Q: The target is a bacterial thioredoxin family protein: MRKNGFTFLIFLLSILLFTSKGYAGELKWEHSAVSAFFKAMSEKKKIVLFVGRDECGQCRYMRTQVFESEKPAVKNLLKERFVLWFGDVDQDTDWRPVAHGLSEIPLPLICLIDPDSGNVYEDRTTGIQHGPEFYARLLKHASNEKKPGPSSSTGMSQAE

The starting binder is: QALSDETLEEVLEWLDERFRRIADSDDSPATQQEQFRQLIAELRALLDGGGEWTDEDLRRILAA

The two are predicted to dock like this:
Amino acid sequence: MRKNGFTFLIFLLSILLFTSKGYAGELKWEHSAVSAFFKAMSEKKKIVLFVGRDECGQCRYMRTQVFESEKPAVKNLLKERFVLWFGDVDQDTDWRPVAHGLSEIPLPLICLIDPDSGNVYEDRTTGIQHGPEFYARLLKHASNEKKPGPSSSTGMSQAE
Amino acid sequence: QALSDETLEEVLEWLDERFRRIADSDDSPATQQEQFRQLIAELRALLDGGGEWTDEDLRRILAA
């Protein structure tokens, strides 16, 4: 059997999707800092960094019962205003400067990041947040964050 | 002078390696965070100037 670089790359991509399958639900996940920031800046969105592992029950609960809940408010807000970045504590290290100190904190770590801000540390939590609390947290960042739009009206607060 | 997909991919891979190197360094957390911030600013500059960037500009960055 011969292997080509192209076929091998497709195979590797399939494996990555498998290993990062913290749910191939409706939400799409980035798996590196560069891809998360690149996409968020390109799409004028904020970032949710989720640090965890597949064998973490609280992490699975957050993904299945909060992020991908049948009550779609959280999921819809995530799809509309955020890029999701999964930091695998066992496979990745590029999340560490954002989530410094995680090794002493219960998973999952959840960080809300404005990619246009020099301060990536302003909203970080550990452990489970149930849907209503998490929705309110997301909404605060989604409604609050544009570059300084004067309060003159809604026109400036629109995404670009 | 459109930016080629291969060149952009190389720059993003190079940035990814730099992000990972910062995280793996022995530097203090404050130093790592500042280096991370600087790298985010470089990514922003790439995006803001993408229509004006050439493959030659990006190769200059890759050589740094």
């Amino acid at each position: 059997m011969r292997k080509n670089g192209f076929t091998f790359l497709i195979f590797l991509l399939s494996i990555l999707l498998f290993t990062s399958k913290g749910y191939a639900g409706e939400l799409k996940w980035e798996h590196s800092a560069v891809s998360a920031f690149f996409k968020a800046m390109s799409e004028k969105k904020k970032i949710v960094l989720f640090v965890g592992r597949d064998e973490c029950g609280q992490c699975r609960y957050m993904r299945t019962q909060v992020f991908e809940s049948e009550k779609p408010a959280v999921k819809n807000l995530l799809k509309e205003r955020f890029v999701l970045w999964f930091g695998d504590v066992d496979q990745d290290t590029d999340w560490r400067p954002v989530a410094h100190g995680l090794s002493e904190i219960p998973l999952p770590l959840i960080c809300l990041i404005d990619p246009d801000s020099g301060n990536v540390y302003e909203d970080r939590t550990t452990g489970i947040q149930h849907g209503p609390e998490f929705y309110a947290r997301l909404l605060k960042h989604a409604s609050n964050e544009k570059k300084p739009g004067p309060s003159s009206s809604t026109g400036m607060s629109q995404a670009e | 002078q459109a930016l080629s997909d291969e060149t952009l991919e190389e720059v993003l891979e190079w940035l990814d390696e730099r992000f990972r190197r910062i995280a793996d360094s022995d530097d203090s957390p404050a130093t790592q965070q500042e280096q991370f911030r600087q790298l985010i600013a470089e990514l922003r500059a790439l995006l803001d100037g993408g229509g004006e960037w050439t493959d030659e500009d990006l190769r200059r960055i890759l050589a740094a």

A: All structures and outcomes here are computed predictions, which may not match real binding.

Q: True or false: R to K at binder position 20 is predicted to cost some binding.

A: True. Arginine, in the first helix, only grazes the target's T93 and D94, and lysine does likewise, while the binder's L15 gains contact with the target's V34. These contacts don't explain the loss, and arginine stays.

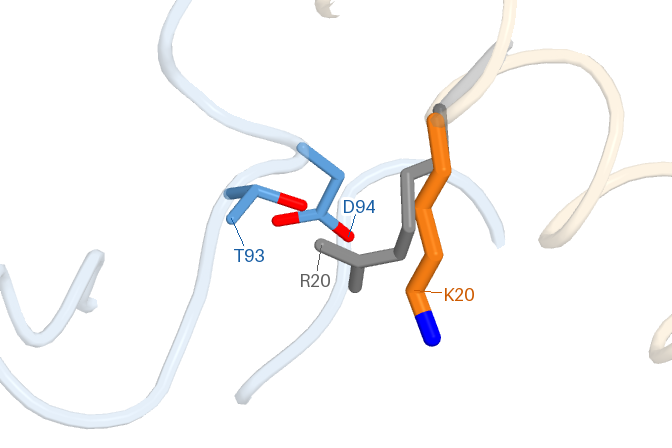
R to K at position 20 near the target's T93 and D94, with the old binder overlaid on the new pose: old side chain gray, new one orange, target residues blue. In every panel, a dashed line is a polar contact in that particular model; some don't hold up in repeat predictions, and the text doesn't count them.

Q: What affinity change is expected from I to V at position 40?

A: An increase, and this variant becomes the working design. Both side chains sit in the second helix against the target's F37, and the binder's Q32 now reaches the target's P97. Valine is one carbon smaller, which may let the helix settle closer.

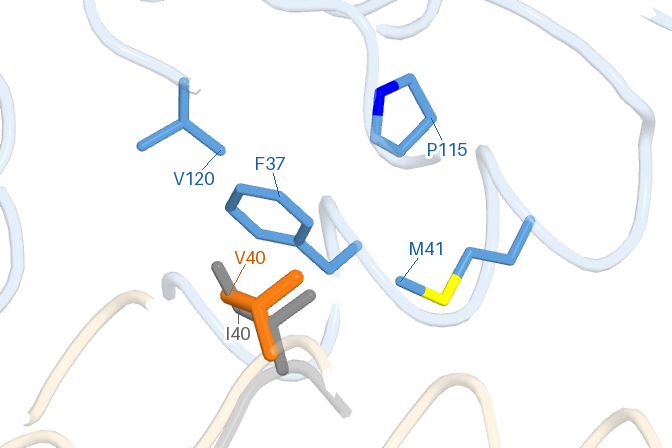
I to V at position 40, with the target's F37, M41, P115 and V120.

Q: Describe the change in predicted affinity from P to G at position 29.

A: It holds about steady. Proline, early in the second helix, rests on the target's H100, which glycine scarcely reaches. That contact seems to contribute little, but with no gain, the working design keeps proline.

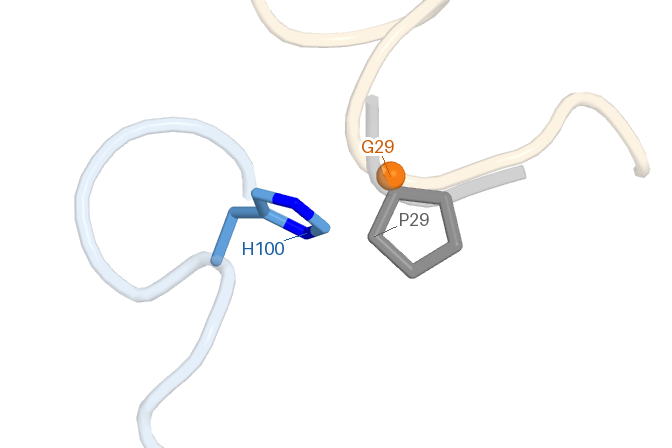
P to G at position 29, beside the target's H100.

Q: Is D to F at position 16 likely to hurt the interaction?

A: Yes, it likely hurts badly, so aspartate remains. It lies against the target's V34 and near the like charge of the target's D94. Phenylalanine removes that charge, yet the variant has no reliable bound structure. The ring may be too bulky, or a polar group may be needed here.

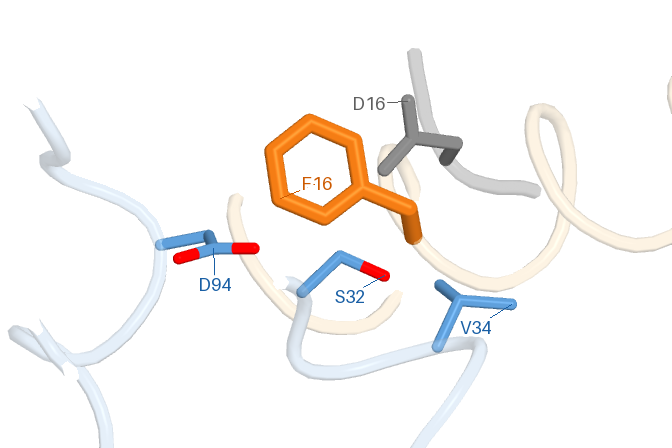
D to F at position 16, with the target's S32, V34 and D94.

Q: With L to F at position 12, is the binder predicted to hold the target less or more tightly than the working design?

A: About equally. Leucine, in the first helix, meets the target's F38. Phenylalanine keeps that contact and adds the target's V34, which the binder's L15 also reaches. There seems to be room for a larger hydrophobic group but no reward, so leucine stays.

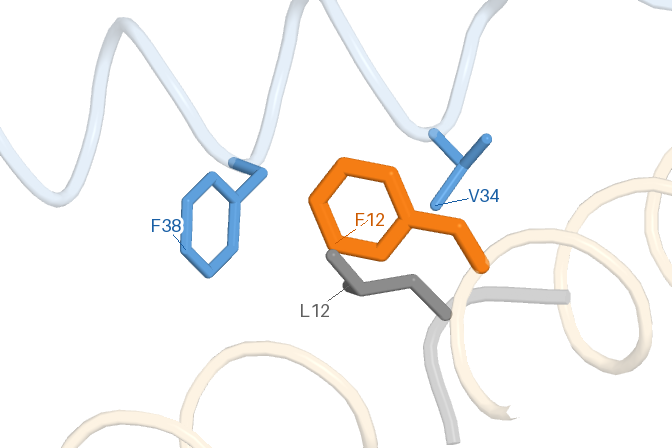
L to F at position 12, with the target's V34 and F38.

Q: True or false: L to I at position 8, L to M at 12 and Q to W at 32 together weaken predicted binding.

A: True, severely, and none is kept. Both leucines lie on the target's F38, and glutamine on its P97. The variant has no dependable placement on the target. Reshaping the F38 contacts or adding tryptophan's bulk could be responsible, but the effects can't be separated.

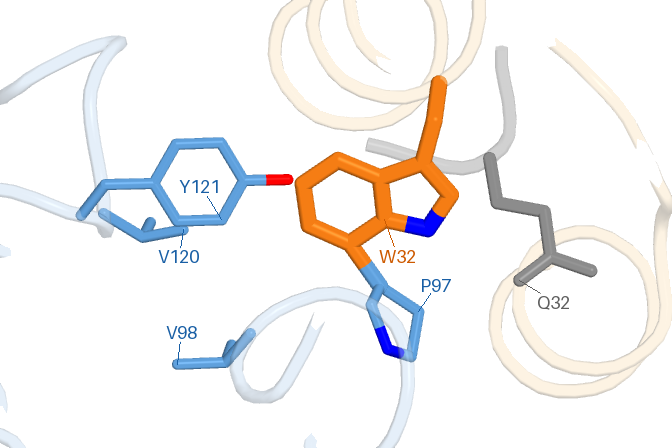
Q to W at position 32, with the target's P97, V98, V120 and Y121.

Q: What is the expected effect on affinity of L to P at position 12, F to L at 19 and L to K at 43?

A: A large decrease, with no convincing complex, so all are dropped. The original residues cover hydrophobic target surface: L12 on F38, F19 on A33 and V34, and L43 on F37, F38 and M41. Proline can disrupt a helix, leucine is smaller than the ring it replaces, and lysine brings charge to a greasy patch. Any could contribute.

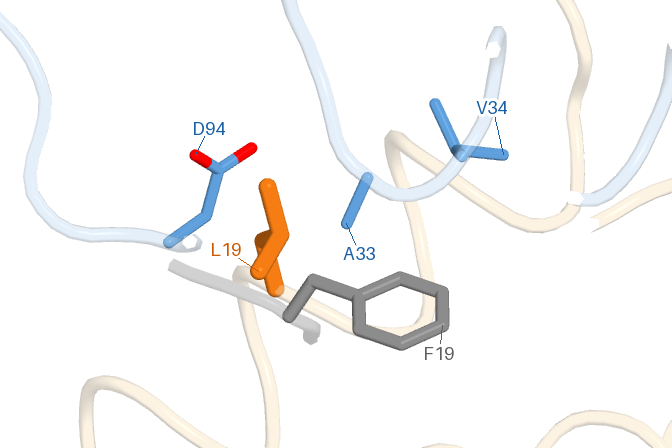
F to L at position 19, with the variant overlaid on the earlier pose near the target's A33, V34 and D94.

Q: Describe what L to A at position 12 does to predicted affinity.

A: It falls sharply, and leucine is retained. Alanine's methyl group is probably too short to replace leucine against the target's F38, and no trustworthy bound structure emerges. Since phenylalanine is tolerated, this position appears to need hydrophobic bulk.

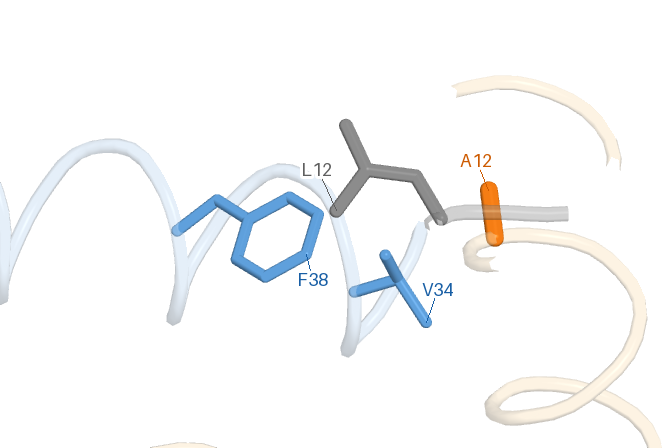
L to A at position 12, with the target's V34 and F38.

Q: Would P to S at position 29 be expected to harm the interaction?

A: Yes, considerably, so proline stays. Serine still touches the target's H100, but the binder's Q32 loses the target's P97, its Q33 loses a hydrogen bond to the P97 backbone, and its F36 leaves the target's A33. The second helix may shift, though the contacts don't show why serine would cause this when glycine is tolerated.

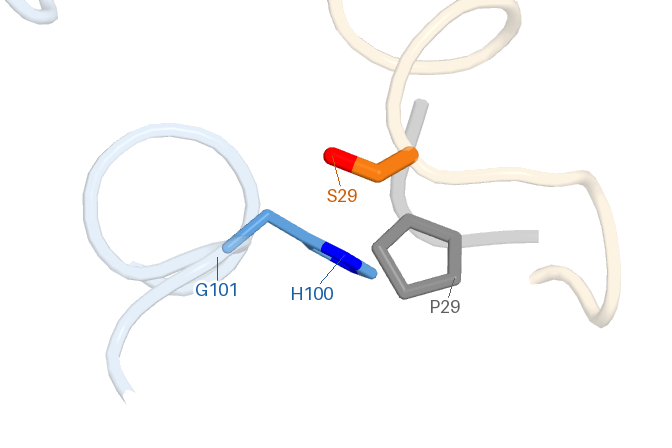
P to S at position 29, with the target's H100 and G101.

Q: Does V to M at position 40 give weaker or tighter predicted binding?

A: Much weaker, and valine remains. It fits against the target's F37, whereas methionine leaves the binder without a credible position. With valine also outperforming isoleucine, the likely lesson is that space here is tight and suits a short side chain.

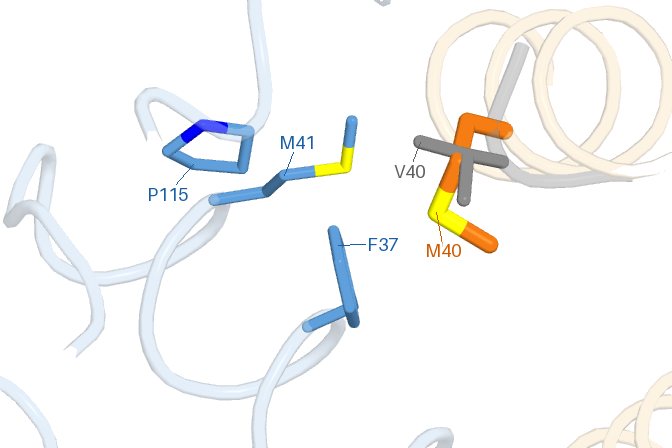
V to M at position 40, with the target's F37, M41 and P115.

Q: True or false: combining D to V at position 16, F to H at 19 and P to L at 29 is predicted to cost binding.

A: True, a great deal, and the set is discarded. Valine keeps the target's V34 without the charge near its D94, and leucine keeps its H100. Histidine retains the target's A33 and hydrogen bonds to its D94 backbone, but gives up V34, which the binder's L15 and L39 now touch. The binder's Q33 loses hydrogen bonds to the target's P97 and Y121, and its F36 leaves A33. The new contacts apparently don't compensate, though no single change can be blamed.

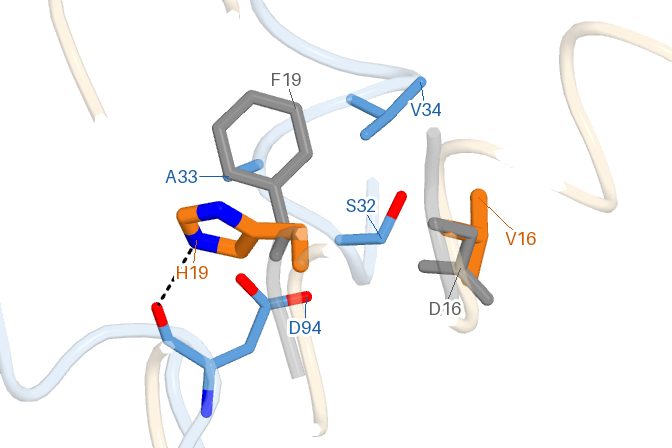
F to H at position 19 and D to V at 16, with the target's S32, A33, V34 and D94.

Q: How is affinity expected to respond to F to R at position 36?

A: With a steep drop, so the change is rejected. Phenylalanine, in the second helix, nestles among the target's A33, F37, P97 and V98. Arginine yields no reliable complex, plausibly because a long, charged side chain suits this nonpolar hollow poorly.

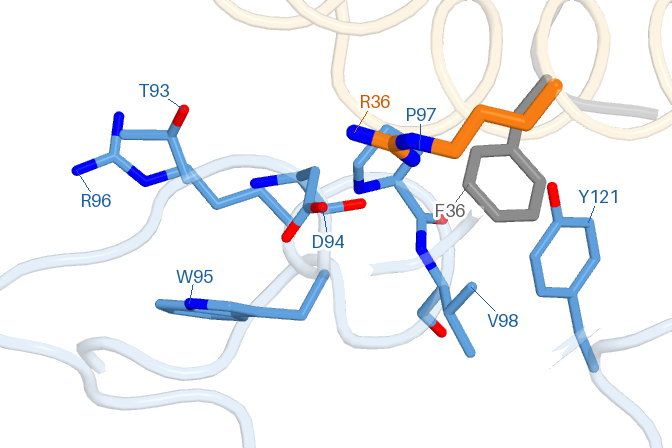
F to R at position 36, with the variant overlaid on the earlier pose near the target's T93 to V98 and Y121.

Q: Describe the predicted affinity after L to I at position 12.

A: It falls, and leucine stays. Isoleucine contacts the target's V34 instead of F38, and the binder's L15 also meets V34. Farther off, the binder's Q32 loses the target's P97, and its Q33 loses a backbone hydrogen bond to the target's Y121. Isoleucine is leucine's size but branches nearer the backbone, so reaching F38 seems to matter as well as bulk.

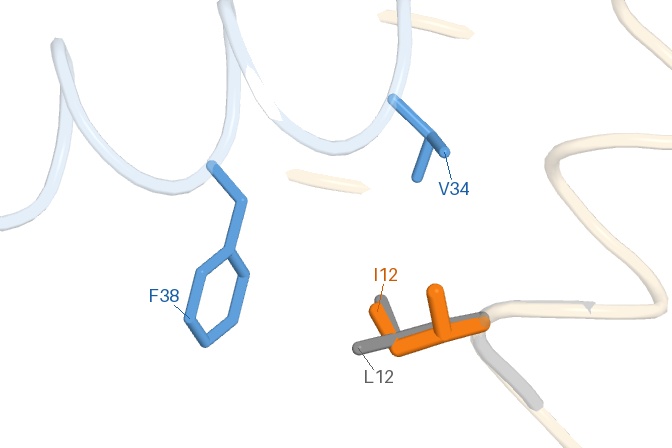
L to I at position 12, with the old binder overlaid on the new pose near the target's V34 and F38.

Q: Are F to I at position 19, Q to A at 33 and G to E at 49 together likely to hurt the interaction?

A: Yes, greatly in the prediction, which finds no settled bound structure, and none carries forward. The binder's F19 covers the target's A33 and V34, its Q33 touches and hydrogen bonds with the target's P97 and Y121, and its G49 sits in a loop without steady target contact. Losing the ring, glutamine's side chain or the loop's flexibility could each matter.

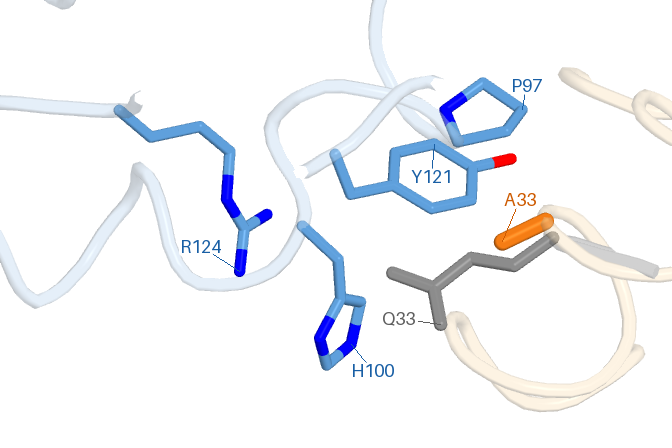
Q to A at position 33, with the variant overlaid on the earlier pose near the target's P97, H100, Y121 and R124.

Q: With D to N at position 24, Q to L at 33 and F to H at 36, is modelled binding weaker or tighter?

A: Tighter, and this becomes the working design. Asparagine keeps aspartate's hydrogen bond to the target's T93 and also nestles against it. Leucine gives up glutamine's hydrogen bonds and only brushes the target's P97 and V98. Histidine holds those two but lacks phenylalanine's contacts with the target's A33 and F37. Removing a negative charge near the target's D94 may help, and histidine remains a compact ring, unlike arginine, but no one change can take the credit.

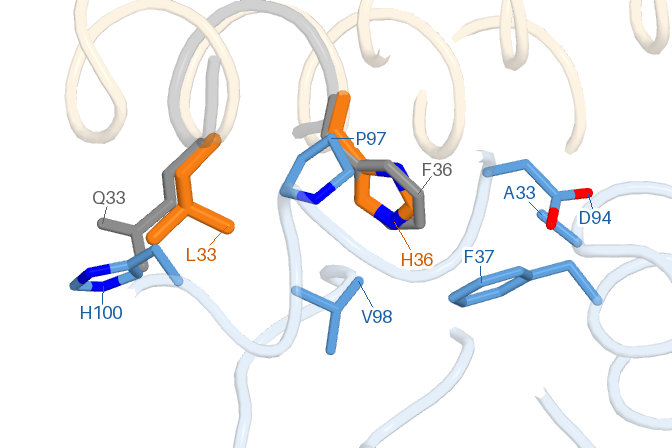
F to H at position 36 and Q to L at 33, with the old binder overlaid on the new pose near the target's A33, F37, D94, P97, V98 and H100.

Q: True or false: E to R at position 9, L to Q at 33 and L to V at 47 reduce predicted binding.

A: False; it is about the same, and the working design stands. Neither residue at 9 steadily touches the target. Glutamine regains its hydrogen bond to the target's P97 backbone and lies against P97 and H100, while the binder's Q32 loses P97. Valine keeps leucine's contacts with the target's F38 and M41. The changes may each be minor or may offset one another.

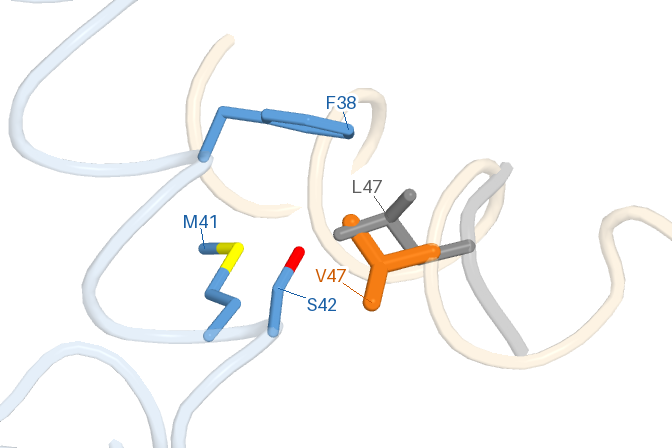
L to V at position 47, with the target's F38, M41 and S42.

Q: What affinity change is expected from P to G at position 29 in this working design?

A: None to speak of, and proline stays. Glycine again all but loses proline's contact with the target's H100, supporting the idea that this contact is dispensable.

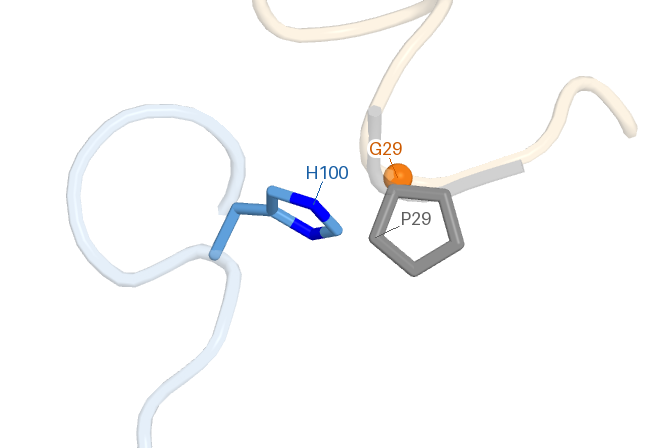
P to G at position 29, next to the target's H100.

Q: Which design is best overall?

A: The one with I to V at position 40, D to N at 24, Q to L at 33 and F to H at 36. It has a confidently modelled interface and is predicted to bind far better than the start: QALSDETLEEVLEWLDERFRRIANSDDSPATQLEQHRQLVAELRALLDGGGEWTDEDLRRILAA

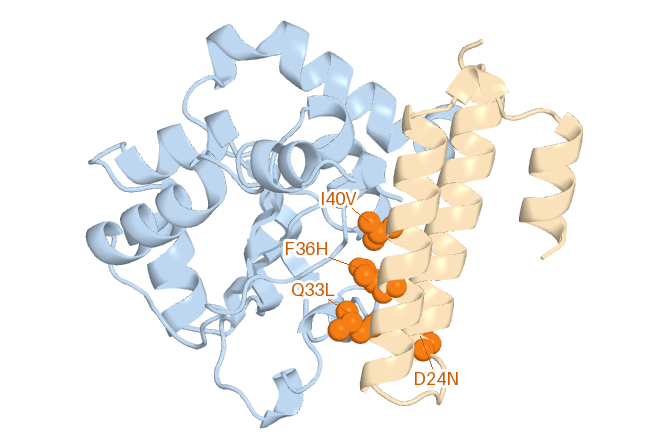
The final complex, with the target pale blue, the binder pale orange and side chains that differ from the start as orange spheres.

Q: What does this target want from a binder?

A: The predictions favor hydrophobic cover for the target's A33, V34, F37, F38 and M41, supplied by the binder's L8, L12, F19, V40, L43 and L47. Position 12 does best with leucine or phenylalanine, which reach F38, and position 40 with a short valine. Every variant replacing F19 fares poorly, though each carries other changes.

At binder position 36, they favor a ring, histidine or phenylalanine, against the target's P97 and V98. Polar contacts complete the modelled interface: the binder's N24 hydrogen bonds to the target's T93, its R37 to the target's N119, and its R44 forms a salt bridge with the target's D116, though those arginines are never varied.

The predictions argue against alanine or isoleucine at binder position 12, phenylalanine at 16, lysine at 20, serine at 29, arginine at 36 and methionine at 40.